The surface this binder covers is a stretch of helix and loop near the C-terminal end of a DinB-like domain-containing protein from Streptomyces. Exposed aromatic rings, leucines and prolines lie there among charged and polar side chains. The binder is a 65-residue miniprotein that lays two helices across them.

Target sequence: MGLIEFLRARLDEDRAVAEAAPAGPWKAAPGDDEGTWRVLGGFSTHERFNSATDTREITTRREEVAGPGLGAGGVRSEGAAVHMARHDPERVLAAVDAQRRILDEFVTSLTQRDKENDETFGLTDWNFEPTALPLLRLLALPYADHPDYQDEWRP

Starting binder: NKQSKKEKEKDKKKLKELIKRFKELKKIAKVAQKEGAPLEKLLYIAQQIGEAVDLMQAVHKRLKQ

Computed backbone of the complex, before any changes:
């Protein structure tokens, strides 16, 4: 598996995970128990019938992404709750989109330019991409623990 | 607009110098990557390679008219 192909796969996987998560913005909030925390998601609209007034009511509340639910406890670390909330799906999707555009639009153009130049002048390629490869290796660092990651990609 | 013989000879010499520099830059980049040089150094070398490519292409186009 080549480095560009590897990166595309990892970014597509991150996109899928973020798209499956409860919508943001996420927010850290105090839990029910003292010294505990929770992560709240975006607002959801709920409709119910109020039999006392014979009307339909619309309520809006944040859904709990992480926390005690109906039980006791919750997120035990304020830092964990804040970190989770800061990295909500919308932020992750924006980062994935930016990295995907760098990969597909900018890096690919550079490698094609260099290849065409080498061909024009009959230059021997050292099996080496001197312009784009440093950037590609940095983009791949977050995925260095993945089973398909090759140790030679490490910067 | 066609170049004179003197202008073509000057461009041929320049192209030889550019190709030599380009080969040296690629060698430097390969060593720097293998040794784990800082990102700033790798990007600077990549910038120098890009400038060399632009110049080589410009000179080549003039000579080929």
């Amino acid at each position: 598996m080549g480095l560009i192909e590897f990166l595309r796969a990892r970014l597509d996987e991150d996109r899928a995970v973020a798209e499956a998560a409860p919508a943001g913005p996420w927010k850290a909030a105090p839990g029910d128990d003292e010294g505990t925390w929770r992560v709240l998601g975006g607002f959801s609209t709920h409709e119910r019938f109020n039999s006392a007034t014979d009307t339909r009511e619309i309520t809006t509340r944040r859904e709990e992404v992480a926390g005690p639910g109906l039980g006791a406890g919750g997120v035990r670390s304020e830092g964990a709750a804040v970190h989770m909330a800061r990295h909500d799906p919308e932020r992750v999707l924006a980062a994935v989109d930016a990295q995907r555009r760098i990969l597909d639009e900018f890096v690919t153009s550079l490698t094609q330019r260099d290849k065409e130049n080498d061909e024009t002048f009959g230059l021997t390629d050292w099996n080496f991409e001197p312009t784009a490869l440093p950037l590609l290796r940095l983009l791949a660092l977050p995925y260095a623990d993945h089973p398909d990651y090759q140790d030679e990609w490490r910067p | 607009n066609k170049q004179s013989k003197k202008e073509k000879e000057k461009d041929k010499k320049k192209l030889k110098e550019l190709i030599k520099r380009f080969k040296e830059l690629k060698k430097i980049a390969k060593v720097a990557q293998k040794e784990g040089a800082p990102l700033e150094k790798l990007l600077y070398i990549a910038q120098q390679i890009g400038e060399a490519v632009d110049l080589m292409q410009a000179v080549h186009k003039r000579l080929k008219q």

Every structure and effect described here is computed, from a model's prediction of the interface, and none is measured. Residues numbered above 100 belong to the target, and the rest to the binder.

At the start, the binder's first helix lies along the target's Phe121, Leu123, Trp126, Phe128 and Pro130. Its second runs from Leu138 and Pro134, past Thr131, Arg113 and Asn117, to Thr120 and Phe121. Each mutant is built on the best design so far, the parent, and compared with it.

## Mutant 1: positions 15 and 57

Changing leucine 15 to tyrosine and glutamine 57 to asparagine gives a far poorer predicted binder. In the parent, Leu15 rests against the target's Phe121 and Gln57 hydrogen-bonds to Asn117. The shorter asparagine may not reach, or the tyrosine may crowd its neighbors, but the model cannot place this mutant reliably.

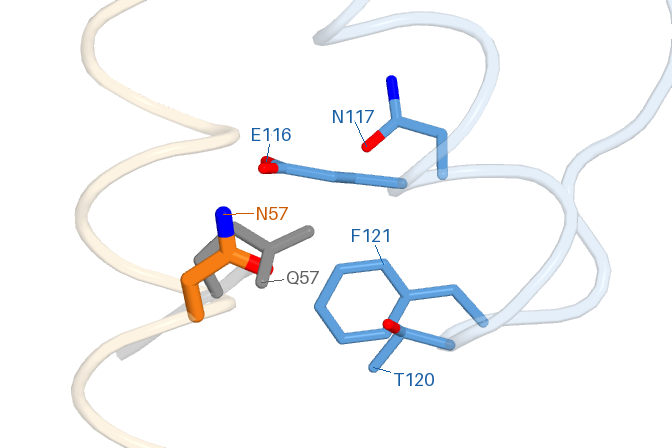
Glutamine 57 to asparagine near the target's Asn117 and Phe121, with the old side chain gray, the new one orange and target residues blue. These views use one predicted model apiece and draw its polar contacts as dashes; a bond that most other predictions lack is treated as absent in the text.

## Mutant 2: positions 22 and 33

With phenylalanine 22 to asparagine and glutamine 33 to methionine, the prediction comes out about level. Asn22 only grazes Leu123, where the ring sat snugly, while Met33 lies against Pro130, Thr131 and Pro134 in place of Phe128. The binder shifts, gaining salt bridges to Asp114 and Arg113 and losing Ala46's contact with Thr131. Gains and losses may cancel, and the parent stays.

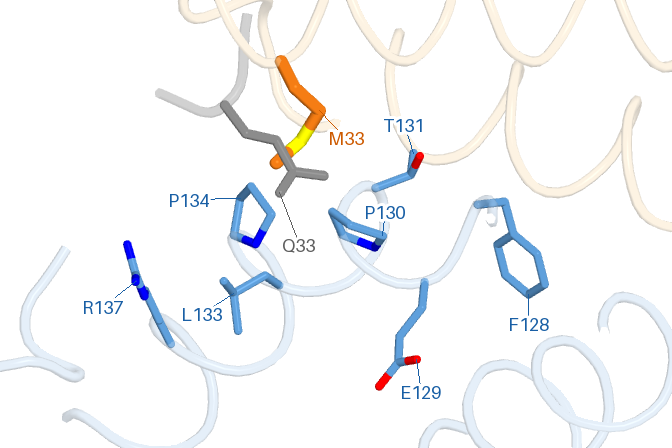
Glutamine 33 to methionine, with the target's Phe128, Pro130, Thr131 and Pro134.

## Mutant 3: positions 33 and 50

Glutamine 33 to isoleucine, paired with glycine 50 to leucine, comes out behind in the prediction. The parent's Gln33 touches Phe128, and Gly50 just brushes Arg113. Both replacements are branched and hydrophobic, but the binding position becomes too uncertain to show which fits badly.

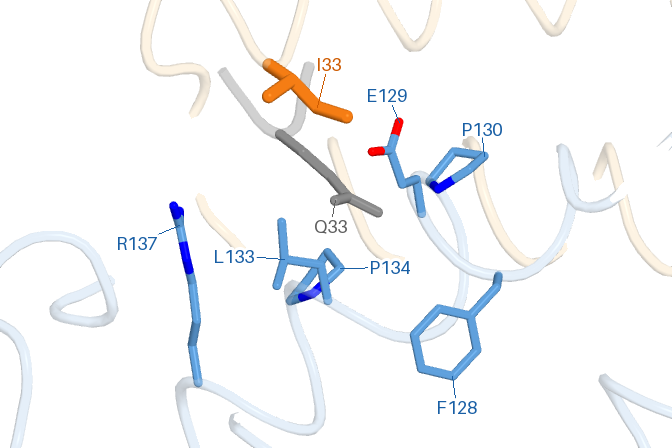
Glutamine 33 to isoleucine beside the target's Phe128, Pro130 and Pro134.

## Mutant 4: positions 42 and 57

Leucine 42 to proline and glutamine 57 to lysine make a poorer predicted binder. No dependable pose replaces the one with Leu42 on Pro134 and Gln57 bonded to Asn117. Proline lacks the backbone NH that a helix relies on, and lysine brings positive charge near Arg113, so either could be responsible.

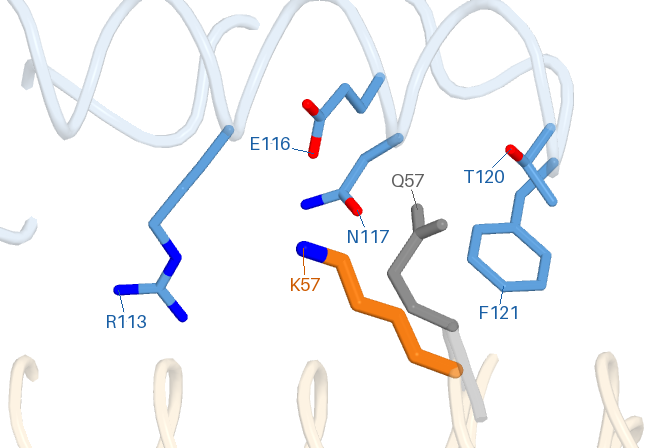
Glutamine 57 to lysine among the target's Arg113, Glu116 and Asn117.

## Mutant 5: positions 50 and 60

The mutant combining glycine 50 to tyrosine with histidine 60 to phenylalanine falls behind in the prediction. It puts a large ring near Arg113 and removes the polar nitrogens from the ring that sits on Thr120 and Phe121. The model finds no settled arrangement, leaving the cause open.

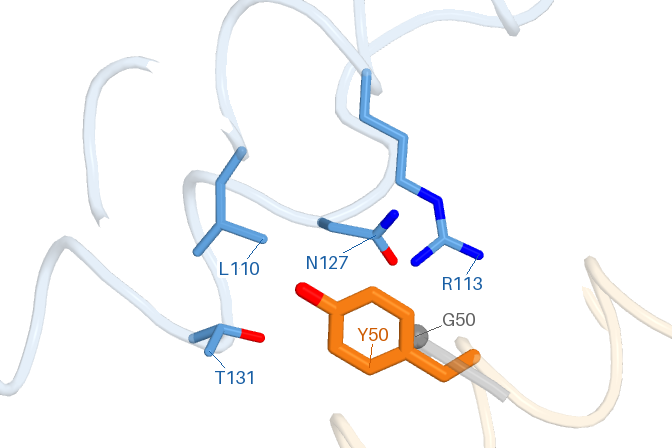
Glycine 50 to tyrosine, with the target's Leu110, Arg113 and Thr131.

## Mutant 6: positions 23 and 57

Lysine 23 to glutamate, together with glutamine 57 to asparagine, comes out far behind in the prediction, with no reliable pose. Lys23 hardly meets Leu123 in the parent, whereas Gln57 bonds to Asn117. Both mutants carrying Asn57 fare very badly, which casts suspicion on the shortened side chain without isolating it.

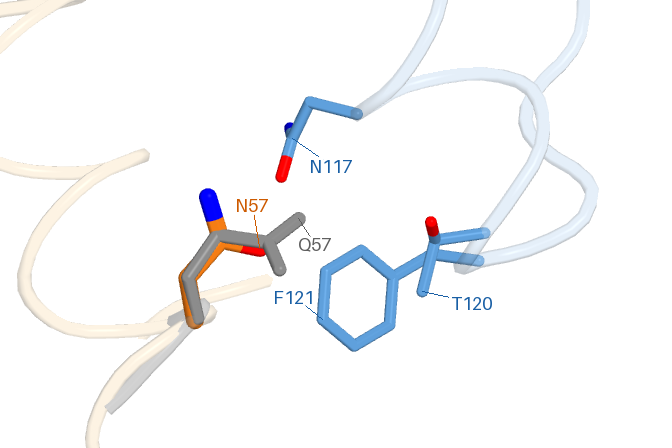
Glutamine 57 to asparagine near the target's Asn117, Thr120 and Phe121, with the mutant laid onto the parent's pose.

## Mutant 7: positions 39 and 56

Changing leucine 39 to lysine and methionine 56 to isoleucine yields a much poorer predicted binder. Leu39 covers the target's Leu138, and Met56 lies on Phe121. A charge may be unwelcome at the first spot and a stiffer, branched side chain at the second, though the docking is too uncertain to tell.

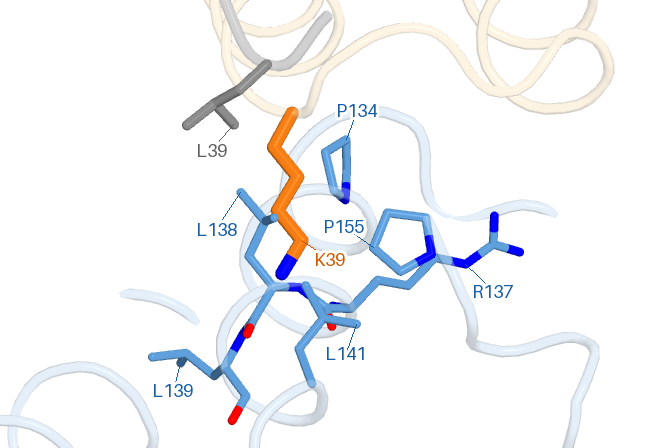
Leucine 39 to lysine near the target's Pro134, Leu138 and Pro155, with the mutant laid onto the parent's pose.

## Mutant 8: positions 22 and 56

Phenylalanine 22 to glutamine plus methionine 56 to phenylalanine lands far behind in the prediction. The parent's contacts with Leu123 and Phe121 give way to no trustworthy pose. Since a polar residue at 22 is tolerated in mutant 2, the rigid ring at 56 is a plausible suspect, although the partner mutations differ.

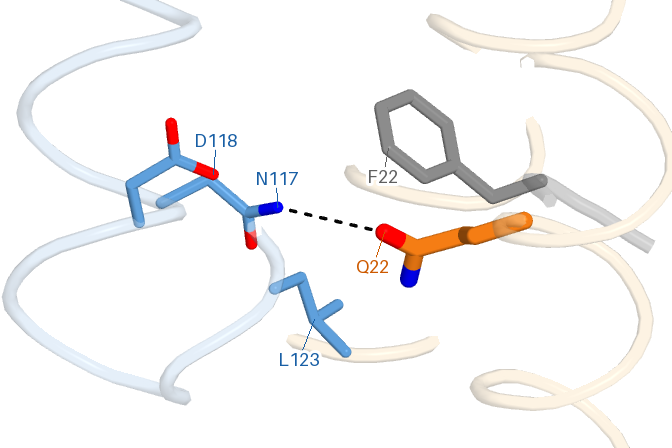
Phenylalanine 22 to glutamine beside the target's Asn117, Asp118 and Leu123.

## Mutant 9: positions 29 and 53

Alanine 29 to leucine and valine 53 to asparagine produce a better predicted binder. Where Ala29 touched Phe128, the longer Leu29 reaches Pro130 and Thr131. Val53 merely leaned on Arg113 and Asn117, but Asn53 hydrogen-bonds to Asn117 and touches Phe128, plausibly a better match for this partly polar spot.

The binder's Ile19, Phe22 and Leu39 also gain contacts, while Lys26 loses its salt bridge to Asp118 and Lys30 leaves Phe128. Both mutations pass into the new parent, their shares of the gain unknown.

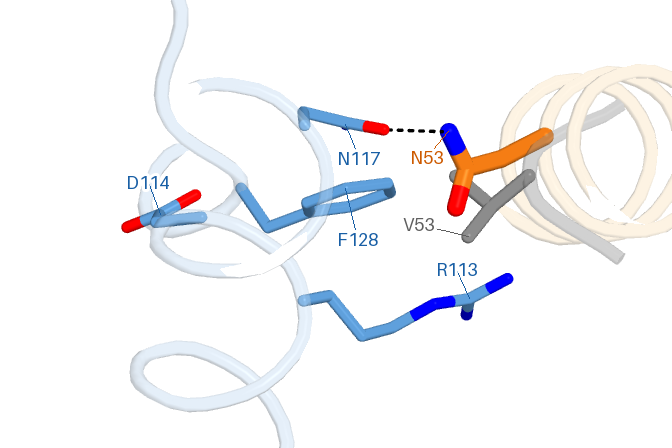
Valine 53 to asparagine, with the target's Arg113, Asn117 and Phe128.

## Mutant 10: positions 57 and 60

With glutamine 57 to tryptophan and histidine 60 to tyrosine, the design comes out ahead in the prediction. Trp57 keeps glutamine's hydrogen bond to Asn117 and its contact with Phe121, and spreads onto Glu116 and Thr120. Tryptophan offers both an NH donor and a broad face, which may suit this mixed surface. Tyr60 sits on Thr120 and Phe121 as histidine did, and Lys23 now meets Leu123. Both mutations are carried forward.

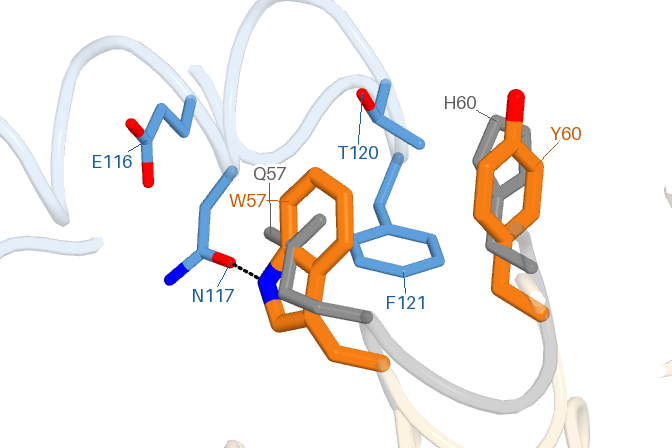
Glutamine 57 to tryptophan and histidine 60 to tyrosine, with the target's Glu116, Asn117, Thr120 and Phe121.

## Mutant 11: positions 19 and 57

Isoleucine 19 to tyrosine and tryptophan 57 to leucine leave a far poorer predicted binder, which the model cannot dock with confidence. Both original residues touch Phe121. Leucine is smaller than Trp57 and cannot hydrogen-bond to Asn117, while Tyr19 may add bulk where there is little room.

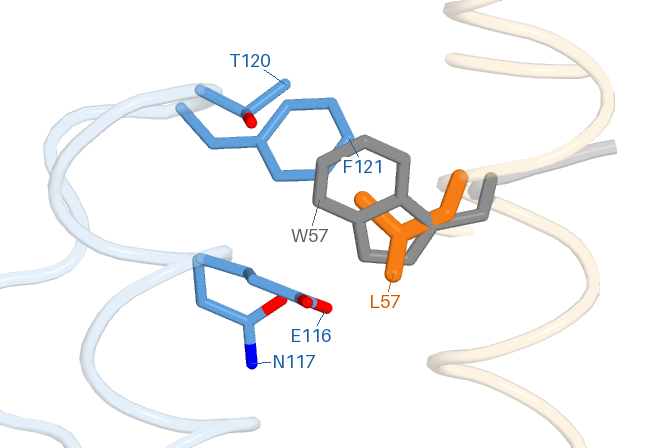
Tryptophan 57 to leucine near the target's Glu116, Asn117, Thr120 and Phe121.

## Mutant 12: positions 50 and 60

Glycine 50 to serine with tyrosine 60 to aspartate comes out behind in the prediction. Gly50's backbone hydrogen bond to Arg113 gives way to a glancing touch from serine. Asp60 still meets Phe121 but loses Thr120, and Lys23 leaves Leu123. A small, charged side chain is probably poor cover for the target's aromatic ring.

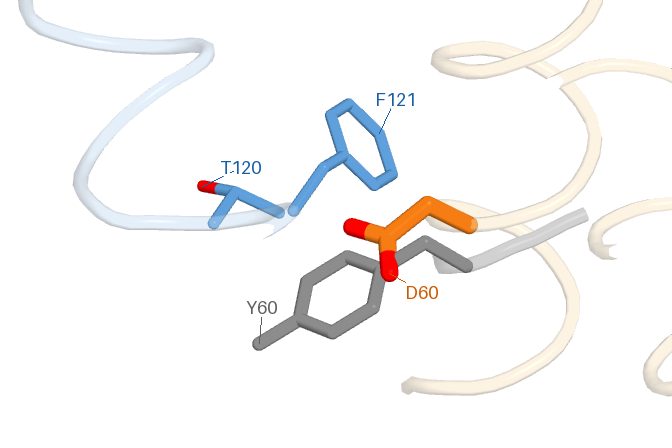
Tyrosine 60 to aspartate beside the target's Thr120 and Phe121.

## Mutant 13: positions 27 and 50

Lysine 27 to glutamate and glycine 50 to phenylalanine give a far better predicted binder. Position 27 goes from no steady contact to skimming Trp126. Phe50 trades glycine's backbone hydrogen bond for a seat among Leu110, Arg113, Phe128 and Thr131. Lys23 moves from Leu123 to Trp126, and Lys26 bonds to the backbone of Trp126 and Asn127, while Leu29 loses Pro130 and Ile49 loses Trp126.

Filling that space looks like the main gain, although Glu27 is not tested alone. Size cannot be the whole story, since leucine and tyrosine at 50 come out behind earlier, with a different parent and other partner mutations. Glu27 and Phe50 both join the parent.

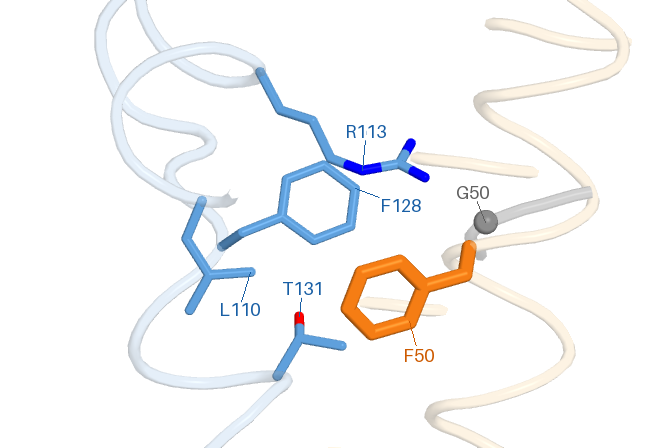
Glycine 50 to phenylalanine among the target's Leu110, Arg113, Phe128 and Thr131.

## Mutant 14: positions 15 and 50

Leucine 15 to methionine, alongside phenylalanine 50 to histidine, makes a poorer predicted binder. Met15 touches Phe121 just as leucine does. His50 stays against Phe128 and Thr131 and hydrogen-bonds to Arg113 and Thr131, but no longer reaches Leu110. Lys23 and Lys26 lose the loop contacts just gained, and modest new packing elsewhere apparently fails to compensate.

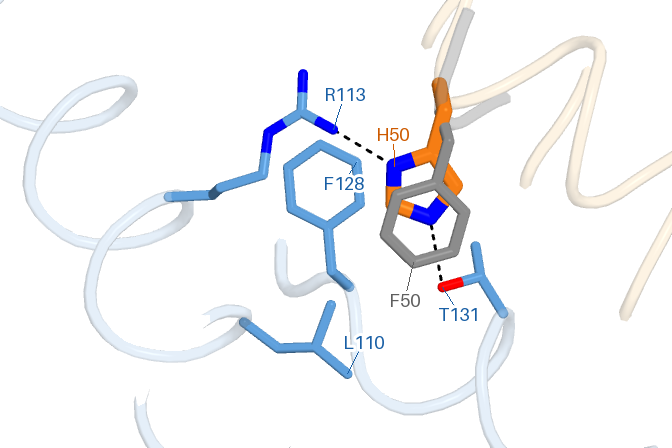
Phenylalanine 50 to histidine, with the target's Leu110, Arg113, Phe128 and Thr131.

## Mutant 15: positions 56 and 57

Methionine 56 to aspartate and tryptophan 57 to tyrosine put the design far behind in the prediction, with no settled pose. Aspartate brings a charge to where Met56 lies on Phe121. Tyrosine is still aromatic, but its shape and hydroxyl position may not reproduce Trp57's fit against Asn117 and its neighbors.

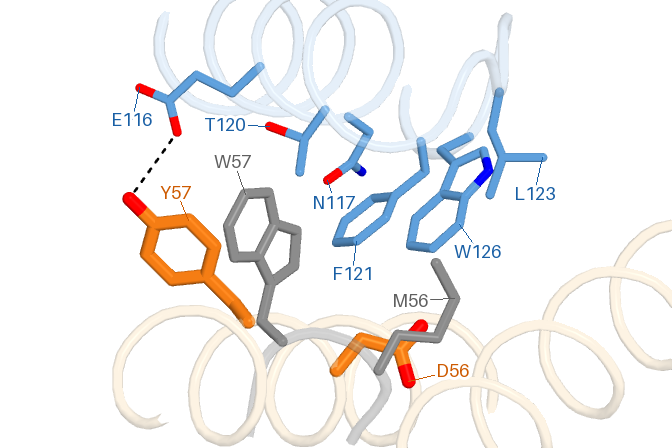
Methionine 56 to aspartate and tryptophan 57 to tyrosine, near the target's Asn117, Thr120 and Phe121.

## Mutant 16: positions 33 and 60

The pairing of glutamine 33 to methionine with tyrosine 60 to methionine is a much poorer predicted binder, and its placement is uncertain. In this parent, Gln33 hydrogen-bonds to the backbone of Pro130, which methionine's side chain cannot do, and Tyr60 covers Thr120 and Phe121. Met33 is tolerated in mutant 2, so either the lost ring matters more or Gln33's role has changed.

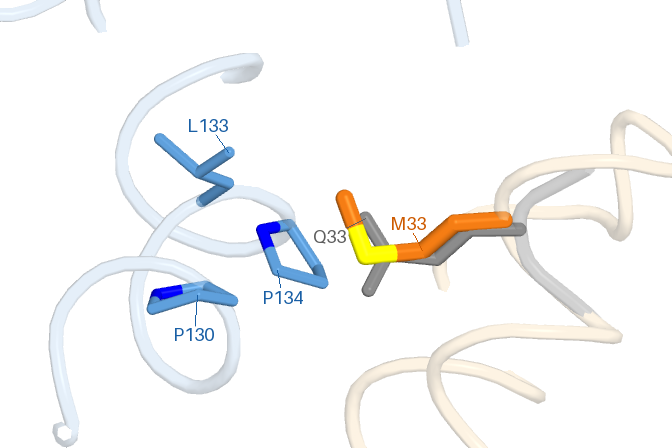
Glutamine 33 to methionine near the target's Pro130, Leu133 and Pro134, with the mutant laid onto the parent's pose.

## Mutant 17: positions 50 and 57

Phenylalanine 50 to valine and tryptophan 57 to leucine come out far behind in the prediction. Val50 only grazes Arg113, giving up Leu110, Phe128 and Thr131. Leu57 keeps Glu116 and Phe121 but loses Thr120 and the bond to Asn117. Leu29 regains Pro130, yet Lys23 and Lys26 lose their hold on the loop. Both aliphatic side chains appear too small to stand in for the rings.

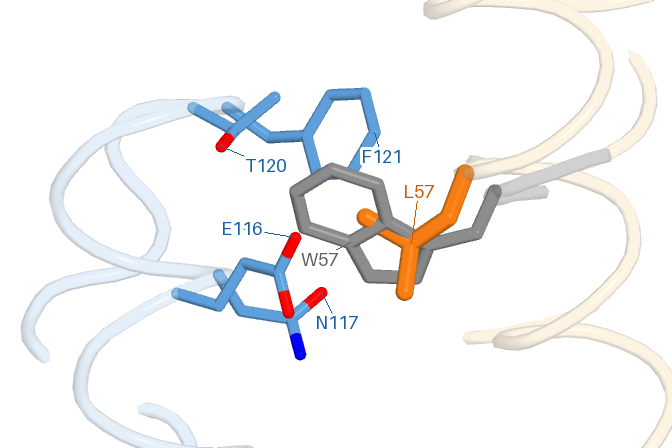
Tryptophan 57 to leucine, with the target's Glu116, Asn117, Thr120 and Phe121.

## Mutant 18: positions 45 and 50

Changing isoleucine 45 to leucine and phenylalanine 50 to histidine gives a poorer predicted binder. Neither residue at 45 makes steady contact with the target. His50 again hydrogen-bonds to Arg113 and Thr131 but misses Leu110. Lys23 leaves Trp126, and Lys26 swaps its bonds to Trp126 and Asn127 for the backbone of Asp125. The echo of mutant 14 suggests that histidine's polar bonds do not repay the loss of phenylalanine's hydrophobic fit.

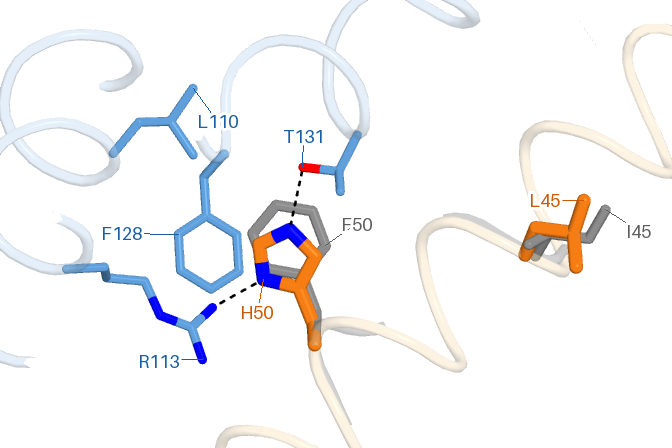
Phenylalanine 50 to histidine and isoleucine 45 to leucine, with the target's Leu110, Arg113, Phe128 and Thr131.

## What this surface wants

The best design is mutant 13, a far better predicted binder than the start, with a confidently modelled interface. It carries Glu27, Leu29, Phe50, Asn53, Trp57 and Tyr60.

Final binder: NKQSKKEKEKDKKKLKELIKRFKELKEILKVAQKEGAPLEKLLYIAQQIFEANDLMWAVYKRLKQ

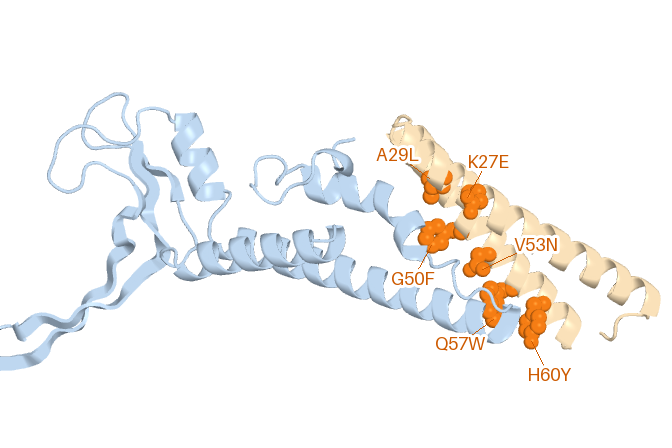
The whole final complex, with the target pale blue, the binder pale orange and side chains that differ from the start as orange spheres.

The predictions favor a second helix anchored by aromatic rings: phenylalanine at 50 among the target's Leu110, Arg113, Phe128 and Thr131, tryptophan at 57 beside Asn117, and tyrosine at 60 over Thr120 and Phe121. Between them, polar residues meet polar partners, with Asn53 bonding to Arg113 and Asn117, and Asp54 pairing with Arg113.

Hydrophobic side chains line the rest of the modelled interface. Leu15 and Met56 lie on Phe121, Phe22 on Leu123 and Phe128, Leu29 on Thr131, and Leu39, Leu42 and Leu43 around Pro134. Lys26 and Gln33 supply hydrogen bonds to the target's backbone.

Because mutations come in pairs, the warnings apply to combinations. The predictions disfavor designs that shrink the rings at 50 or 57, remove the ring at 60, replace Met56, put a proline at 42, or bring charge against Phe121 or Leu138. At position 50, they favor a snug hydrophobic ring even over one that adds hydrogen bonds.